User: A lone tyrosine is the only aromatic residue in a largely helical site on MobC, a plasmid mobilization relaxosome protein from Empedobacter. How should a 79-residue minibinder fit this surface?

Target sequence: MKKNKRIAIRLSEEQKNKIIKLSEDDNLTMTDLIVNKIITDPPKKIFKLPLEEIEFINKNYSIIGDQINLIAKQVNIAKKIDNNTLIELNEVLKKLIIIKSKSNAIMQEVINEGKVD

Starting binder: MSLLQQILSAIFILLILSPDDDVFNKYLKQILKYLVKFFNISKEEVRKVFEEEREKNPGPSSDKAAKIFEEWLKEIFGE

Expert: That tyrosine, the target's Y61, lies at one end of a strip of aliphatic side chains edged with asparagines and lysines. The binder lays its first two helices along it. Every structure and effect here is computed by a model that predicts and rates the interface, and none is measured. Residues we discuss below position 40 are the binder's, and those above 60 are the target's.

User: Take L to N at position 14 with S to G at position 18. L14, in the first helix, rests against L93, L96, I97 and K100, while S18, in the following loop, hydrogen-bonds to K100. Do these mutations weaken binding?

Expert: Yes, predicted binding is far weaker, and the model cannot place the binder reliably. Asparagine probably suits that hydrophobic patch poorly, but glycine also removes a hydrogen bond, so either could be responsible.

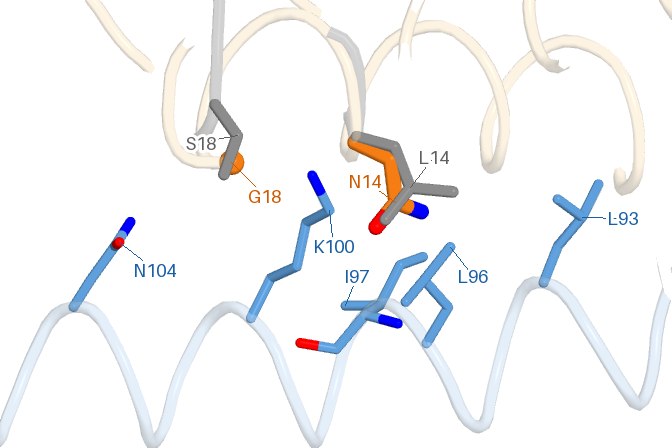
L to N at position 14 and S to G at position 18, laid onto the earlier pose near L93, L96, I97 and K100, with old side chains gray, new ones orange and target residues blue. Each close-up shows one of several predicted models, with close polar atoms joined by dashes; only those that persist from model to model count as bonds in the text.

User: Y27, in the second helix, lies against I68 and N69. Does the binder do better with Y to I at position 27?

Expert: No, it is predicted to bind about the same. Isoleucine only grazes those residues, suggesting that the ring contributes little.

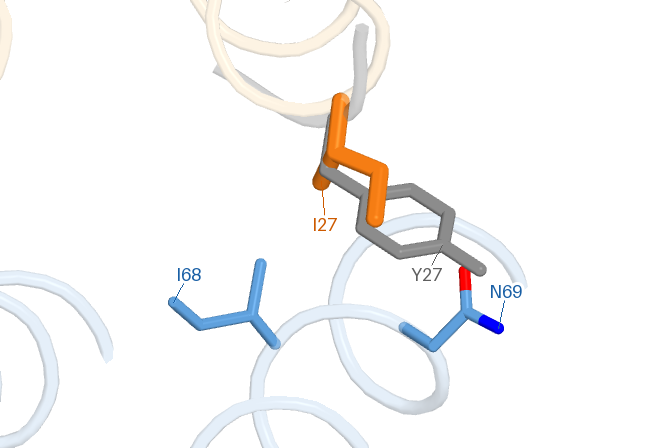
Y to I at position 27, beside I68 and N69.

User: Further along that helix, Y34 contacts V75 and hydrogen-bonds to N76, and F39 contacts I81 and L86. Does Y to K at position 34 with F to I at position 39 improve or spoil binding?

Expert: Neither, in the prediction. L17 slips off I97, but lysine still reaches V75 and bonds to N76, and isoleucine keeps both of phenylalanine's partners. Neither position seems to require a ring.

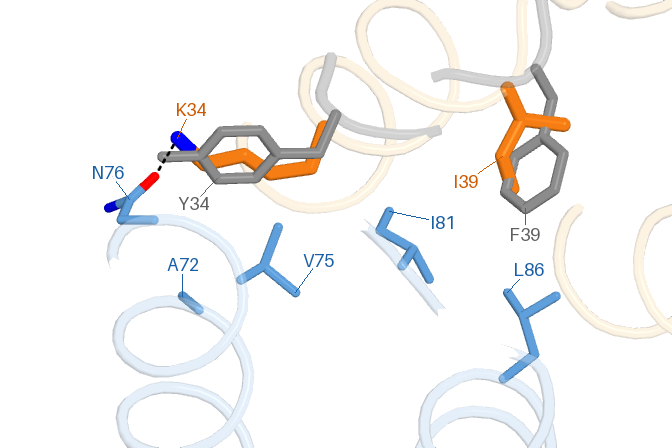
Y to K at position 34 and F to I at position 39, with V75, N76, I81 and L86.

User: In the first helix, L3 nestles against L86, I87 and N90, and I13 meets I97. What is expected from L to S at position 3 with I to Y at position 13?

Expert: Probably greatly diminished binding, with no dependable pose. Serine may leave a hydrophobic patch uncovered, or tyrosine may crowd I97.

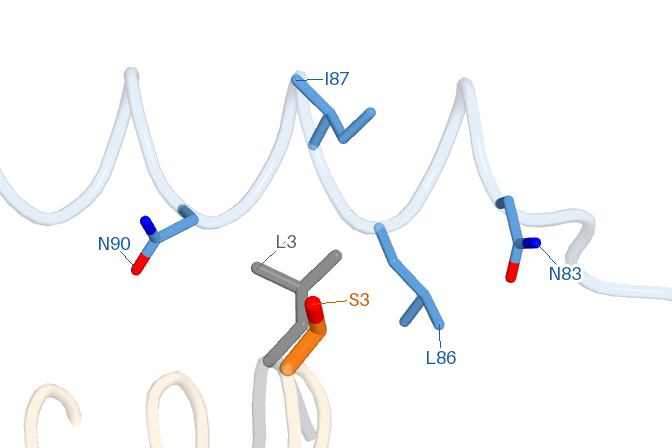
L to S at position 3, near L86, I87 and N90.

User: L17 touches I97, and its backbone hydrogen-bonds to N104. Is L to V at position 17 likely to gain or lose affinity?

Expert: Neither; predicted affinity holds. Valine gives up I97, and the second helix's contacts shift a little. The backbone bond survives, so leucine's extra reach appears dispensable.

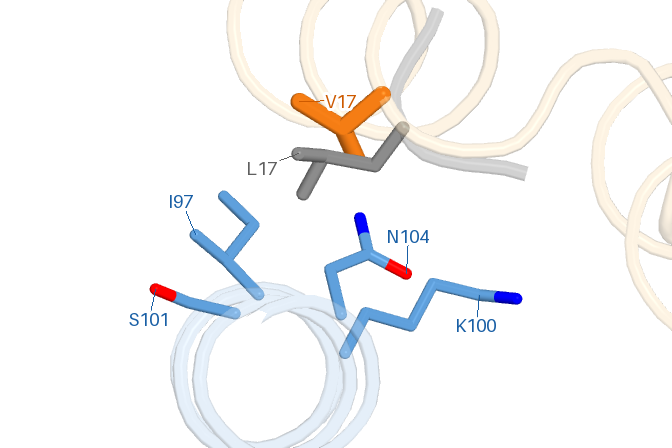
L to V at position 17, with I97 and N104.

User: L3 covers L86, I87 and N90, and Q6 hydrogen-bonds to N90. True or false: L to H at position 3 with Q to G at position 6 favors binding.

Expert: False; the model disfavors it. Histidine merely brushes leucine's partners and N83, and glycine loses the hydrogen bond. Looser packing and glycine's poor fit in helices could both contribute.

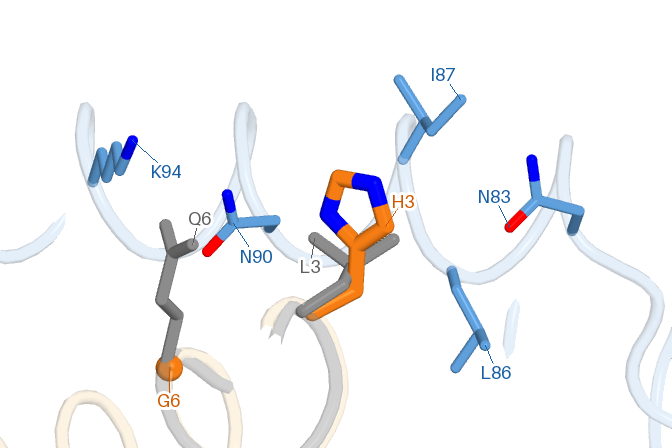
L to H at position 3 and Q to G at position 6, near L86, I87 and N90.

User: Q6 bonds to N90, while Y34 touches V75 and bonds to N76. Does Q to E at position 6 with Y to L at position 34 make a weaker binder?

Expert: No, a stronger one in the prediction. Glutamate keeps the N90 bond and adds a salt bridge to K94. Leucine gives up N76 and settles against A72 and V75. Charge pairing or snugger hydrophobic packing could explain the gain. Both mutations carry forward in the best design so far.

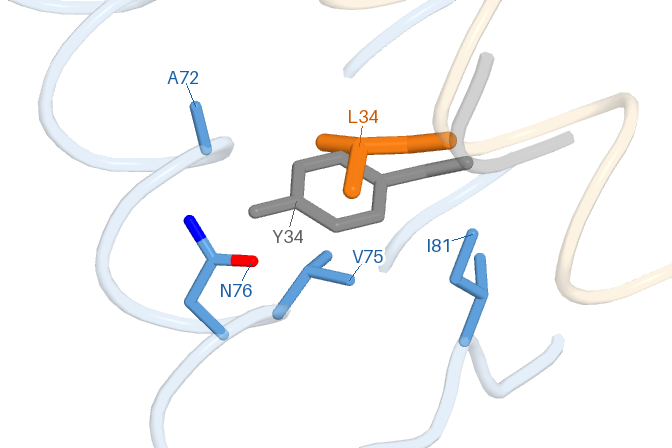
Y to L at position 34, with A72, V75 and N76.

User: Does that design bind better with L to Y at position 3, replacing the leucine against L86, I87 and N90?

Expert: No, it is predicted to bind far worse. Tyrosine ends up at A78, away from the original patch, and Y27 loses I68. The ring probably cannot fit where leucine sits, and this time no other mutation shares the blame.

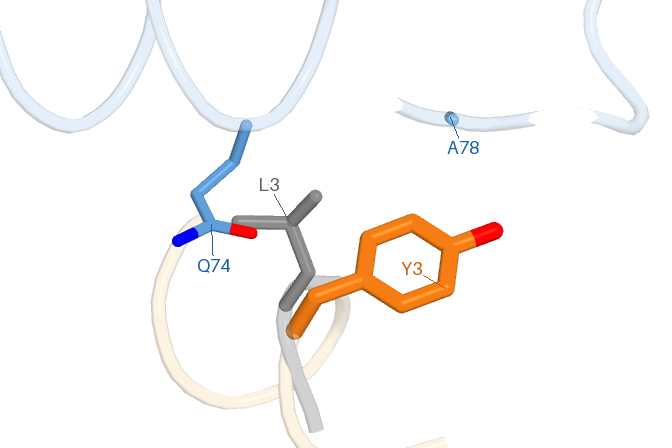
L to Y at position 3 near Q74 and A78, with the old binder laid onto the new pose.

User: Y27 now lies on G65 and I68, and F38 spans V75 and the loop residues K79, K80 and I81. Does Y to T at position 27 with F to W at position 38 help or hurt?

Expert: It tends to hurt predicted binding. Threonine hardly reaches I68 and N69, tryptophan holds the loop but loses V75, and F24 leaves I68. Since sparse contact at position 27 is tolerated with isoleucine, the larger ring is a plausible but unproven culprit.

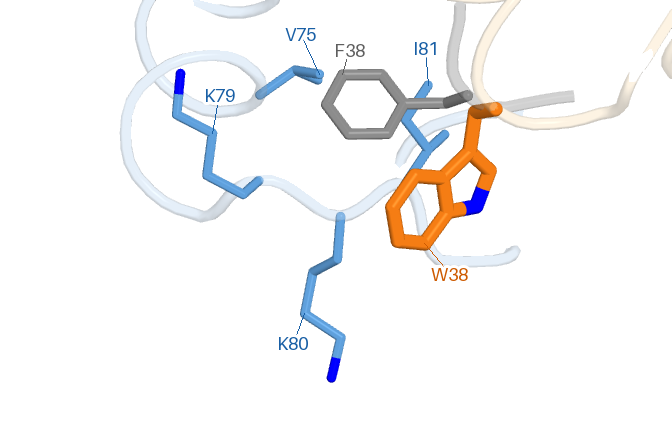
F to W at position 38, with V75, K79, K80 and I81.

User: L3 sits on L86, I87 and N90, and L34 on A72 and V75. What is the expected outcome of L to N at position 3 with L to H at position 34?

Expert: Probably much poorer binding, and no convincing pose emerges. Both mutations put polar groups against largely nonpolar surfaces, so either might do the damage.

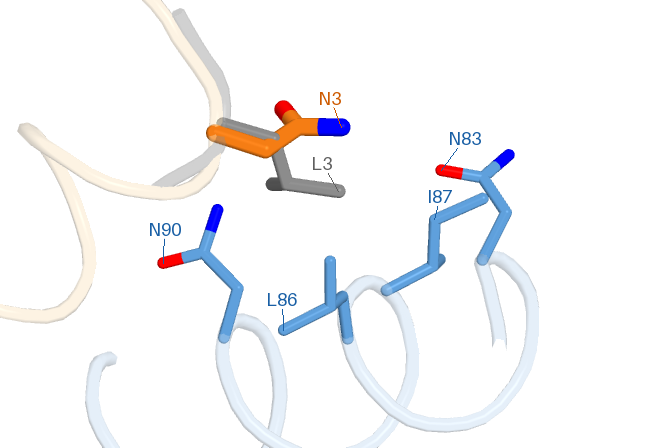
L to N at position 3, near L86, I87 and N90.

User: E6 bonds to N90 and pairs with K94. Assess whether E to D at position 6 gains or loses affinity.

Expert: Likely neither, according to the model. The shorter aspartate loses both bonds and just skims N90, while Q30 and I31 pick up A72. Either those contacts compensate, or the salt bridge matters little and L34 supplies more of the earlier gain.

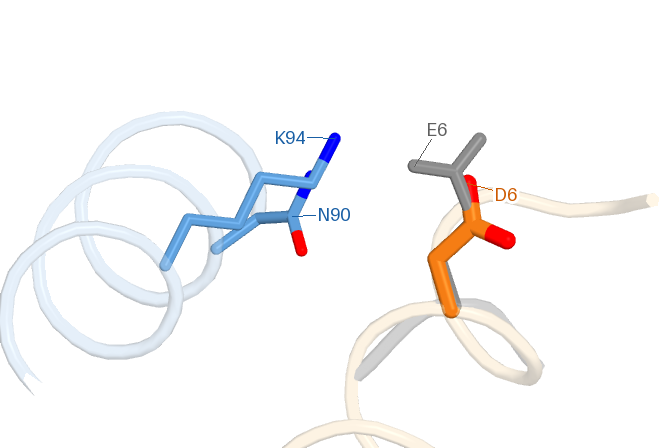
E to D at position 6, with N90 and K94.

User: F39 leans on I81 and L86. True or false: relative to the best design so far, F to A at position 39 favors binding.

Expert: False; predicted binding is essentially unaffected. Alanine makes no lasting contact, L17 and F24 shed some packing, and Q30 gains A72. Hydrophobic bulk seems optional here.

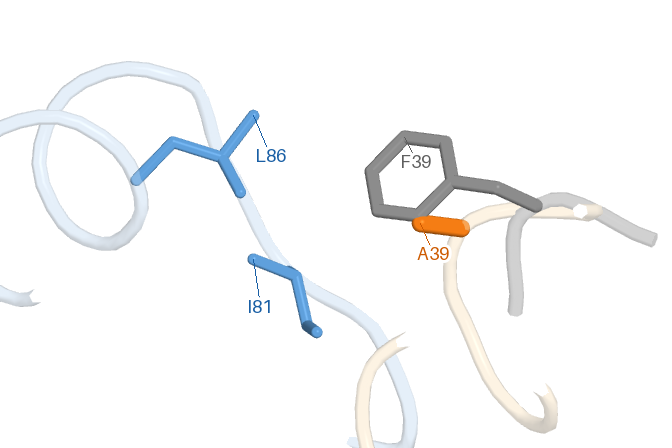
F to A at position 39, with I81 and L86.

User: I7, in the first helix, sits among L86, L89 and N90. Does I to H at position 7 weaken binding?

Expert: Yes, the predicted loss is large, and the model finds no trustworthy pose. A rigid imidazole ring is probably too wide for the space between the helices.

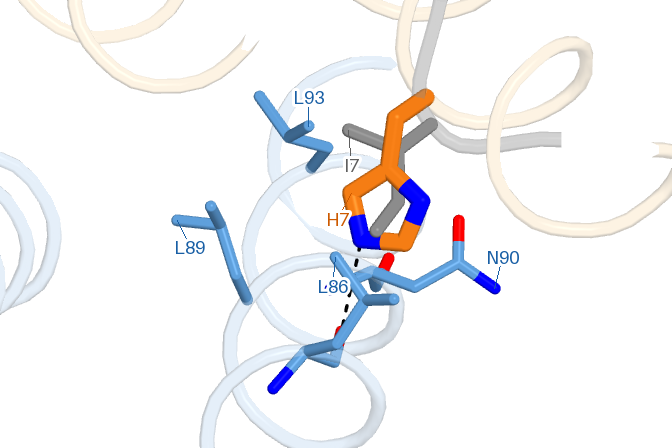
I to H at position 7, near L86, L89 and N90.

User: L17 meets I97 and N104, and F38 spans V75 and the K79 to I81 loop. Is binding better with L to T at position 17 and F to L at position 38?

Expert: No, far worse in the prediction. Threonine has no stable contact, leucine retains only V75, and packing by L14 and F24 shifts. Valine, similar in shape to threonine, is tolerated at position 17, which casts suspicion on the lost loop contacts. Threonine's polarity could also matter.

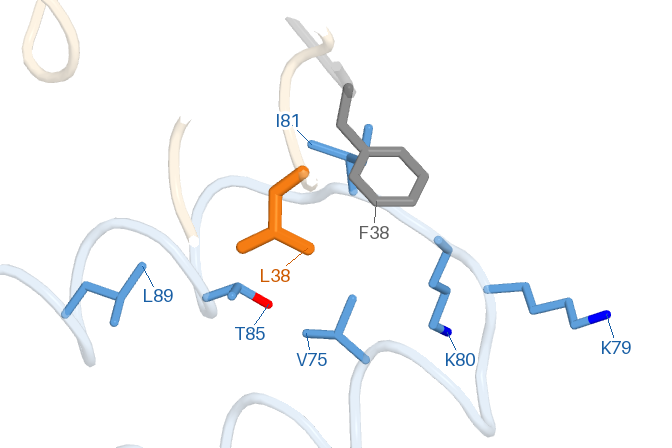
F to L at position 38, with V75, K79, K80 and I81.

User: L3 contacts L86, I87 and N90, and F39 contacts I81 and L86. Does L to I at position 3 with F to W at position 39 improve or spoil binding?

Expert: It spoils it, by the model's estimate. Both replacements keep the same partners, so the contacts do not explain the loss.

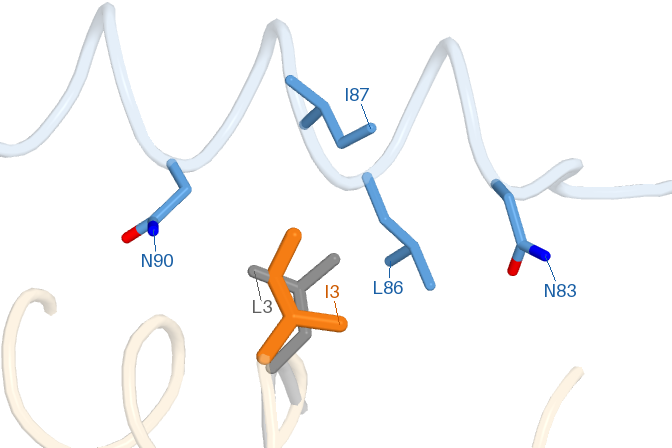
L to I at position 3, with L86, I87 and N90.

User: E6 engages N90 and K94, while I31, in the second helix, lies between I68 and L89. What should follow from E to N at position 6 with I to L at position 31?

Expert: Probably diminished binding. Asparagine scarcely reaches N90, leucine trades I68 for L93, and L17 and F24 each lose a partner. Aspartate gives up the same bonds at no predicted cost, so the reshaping at position 31 or the missing negative charge may be responsible.

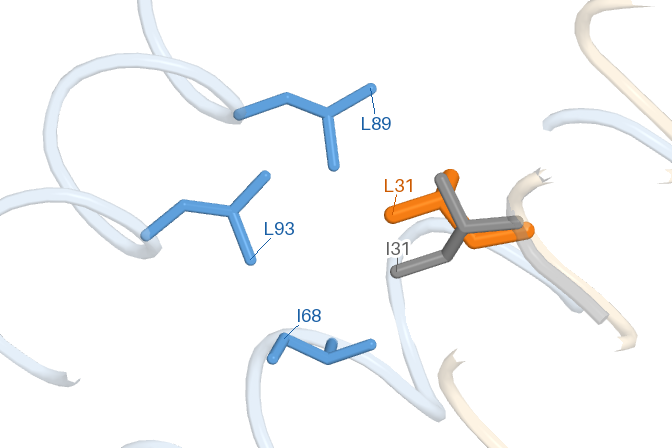
I to L at position 31, with I68, L89 and L93.

User: Is I to S at position 7, replacing the isoleucine among L86, L89 and N90, likely to gain or lose affinity?

Expert: It is predicted to gain affinity. Serine gives up the hydrophobic contacts and hydrogen-bonds to N90, including through a backbone link. L3 gains N83 and its own backbone bond to N90, and Q30 reaches A72. A small side chain plausibly lets the helix settle around N90, which would also explain why histidine fares badly. S7 joins E6 and L34 in the best design so far.

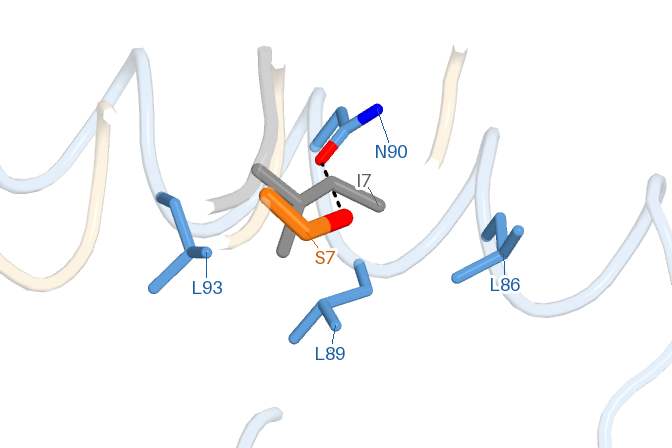
I to S at position 7, with L86, L89 and N90.

User: L34 covers A72 and V75. True or false: L to V at position 34 favors binding.

Expert: False; it is predicted to disfavor binding strongly. Valine keeps only V75, and Y27 loses I68. Tyrosine, lysine and leucine all reach further and suit a helix better, which may be what valine lacks.

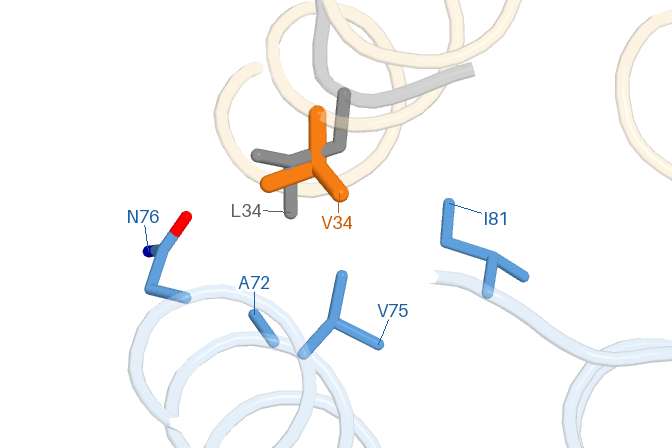
L to V at position 34, with A72 and V75.

User: Y27 rests on G65 and I68, and F39 on I81 and L86. Does Y to K at position 27 with F to Q at position 39 make a weaker binder?

Expert: No, predicted binding is stronger, although Q30 lets go of A72. Lysine keeps G65 and I68 and adds a hydrogen bond to N69. Glutamine leaves L86 but stays against I81 and bonds to its backbone. Both seem to combine packing with a well-placed polar tip, though neither can be credited alone. Both mutations are kept.

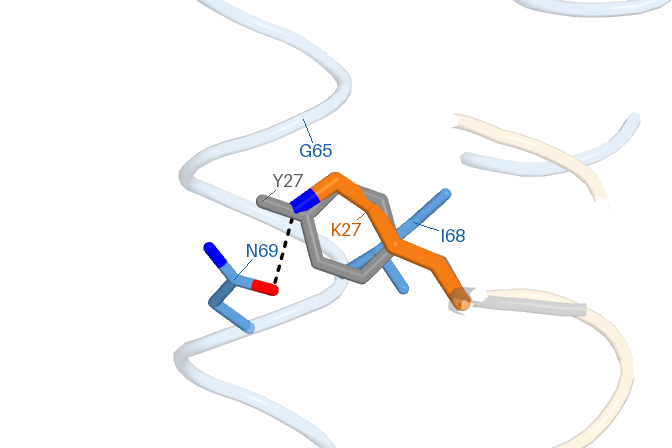
Y to K at position 27, with G65, I68 and N69.

User: Which candidate is best overall?

Expert: This last one, carrying E6, S7, K27, L34 and Q39. It is predicted to bind far better than the starting design, with a confidently modelled interface.

Final binder: MSLLQESLSAIFILLILSPDDDVFNKKLKQILKLLVKFQNISKEEVRKVFEEEREKNPGPSSDKAAKIFEEWLKEIFGE

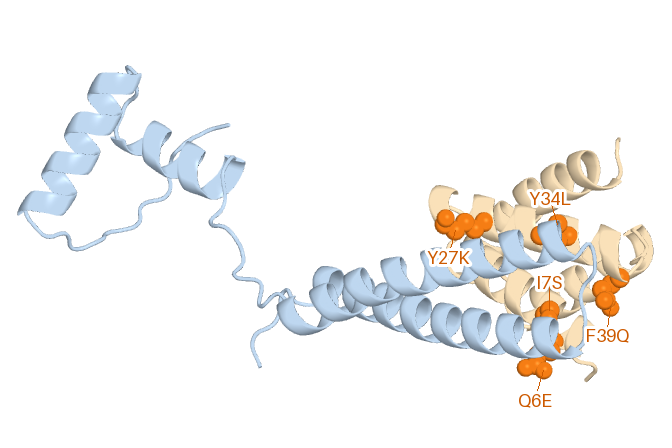
The final complex, with the target pale blue, the binder pale orange and side chains that differ from the start as orange spheres.

User: So what does this target want from a binder?

Expert: The predictions favor a hydrophobic core with hydrogen bonds along its edges. L3 covers L86 and I87, L14 covers L93, L96 and I97, and F24 meets Y61 and I68. I31 spans I68 and L89, L34 covers A72 and V75, and F38 links V75 to the loop. The evidence is most direct for positions 3 and 34. Positions 14, 31 and 38 change only in pairs, and the role of F24 rests on contacts alone.

Around that core, the model favors a small hydrogen-bonding residue at position 7 for N90, and long polar side chains at positions 27 and 39 for N69 and the I81 backbone. Glutamate at position 6 pairs with K94, though aspartate does about as well, and position 17 tolerates valine.

The predictions argue against tyrosine at position 3, histidine at position 7 and valine at position 34. Less certainly, they discourage polar residues at positions 3 and 14, and a larger or smaller side chain in place of F38.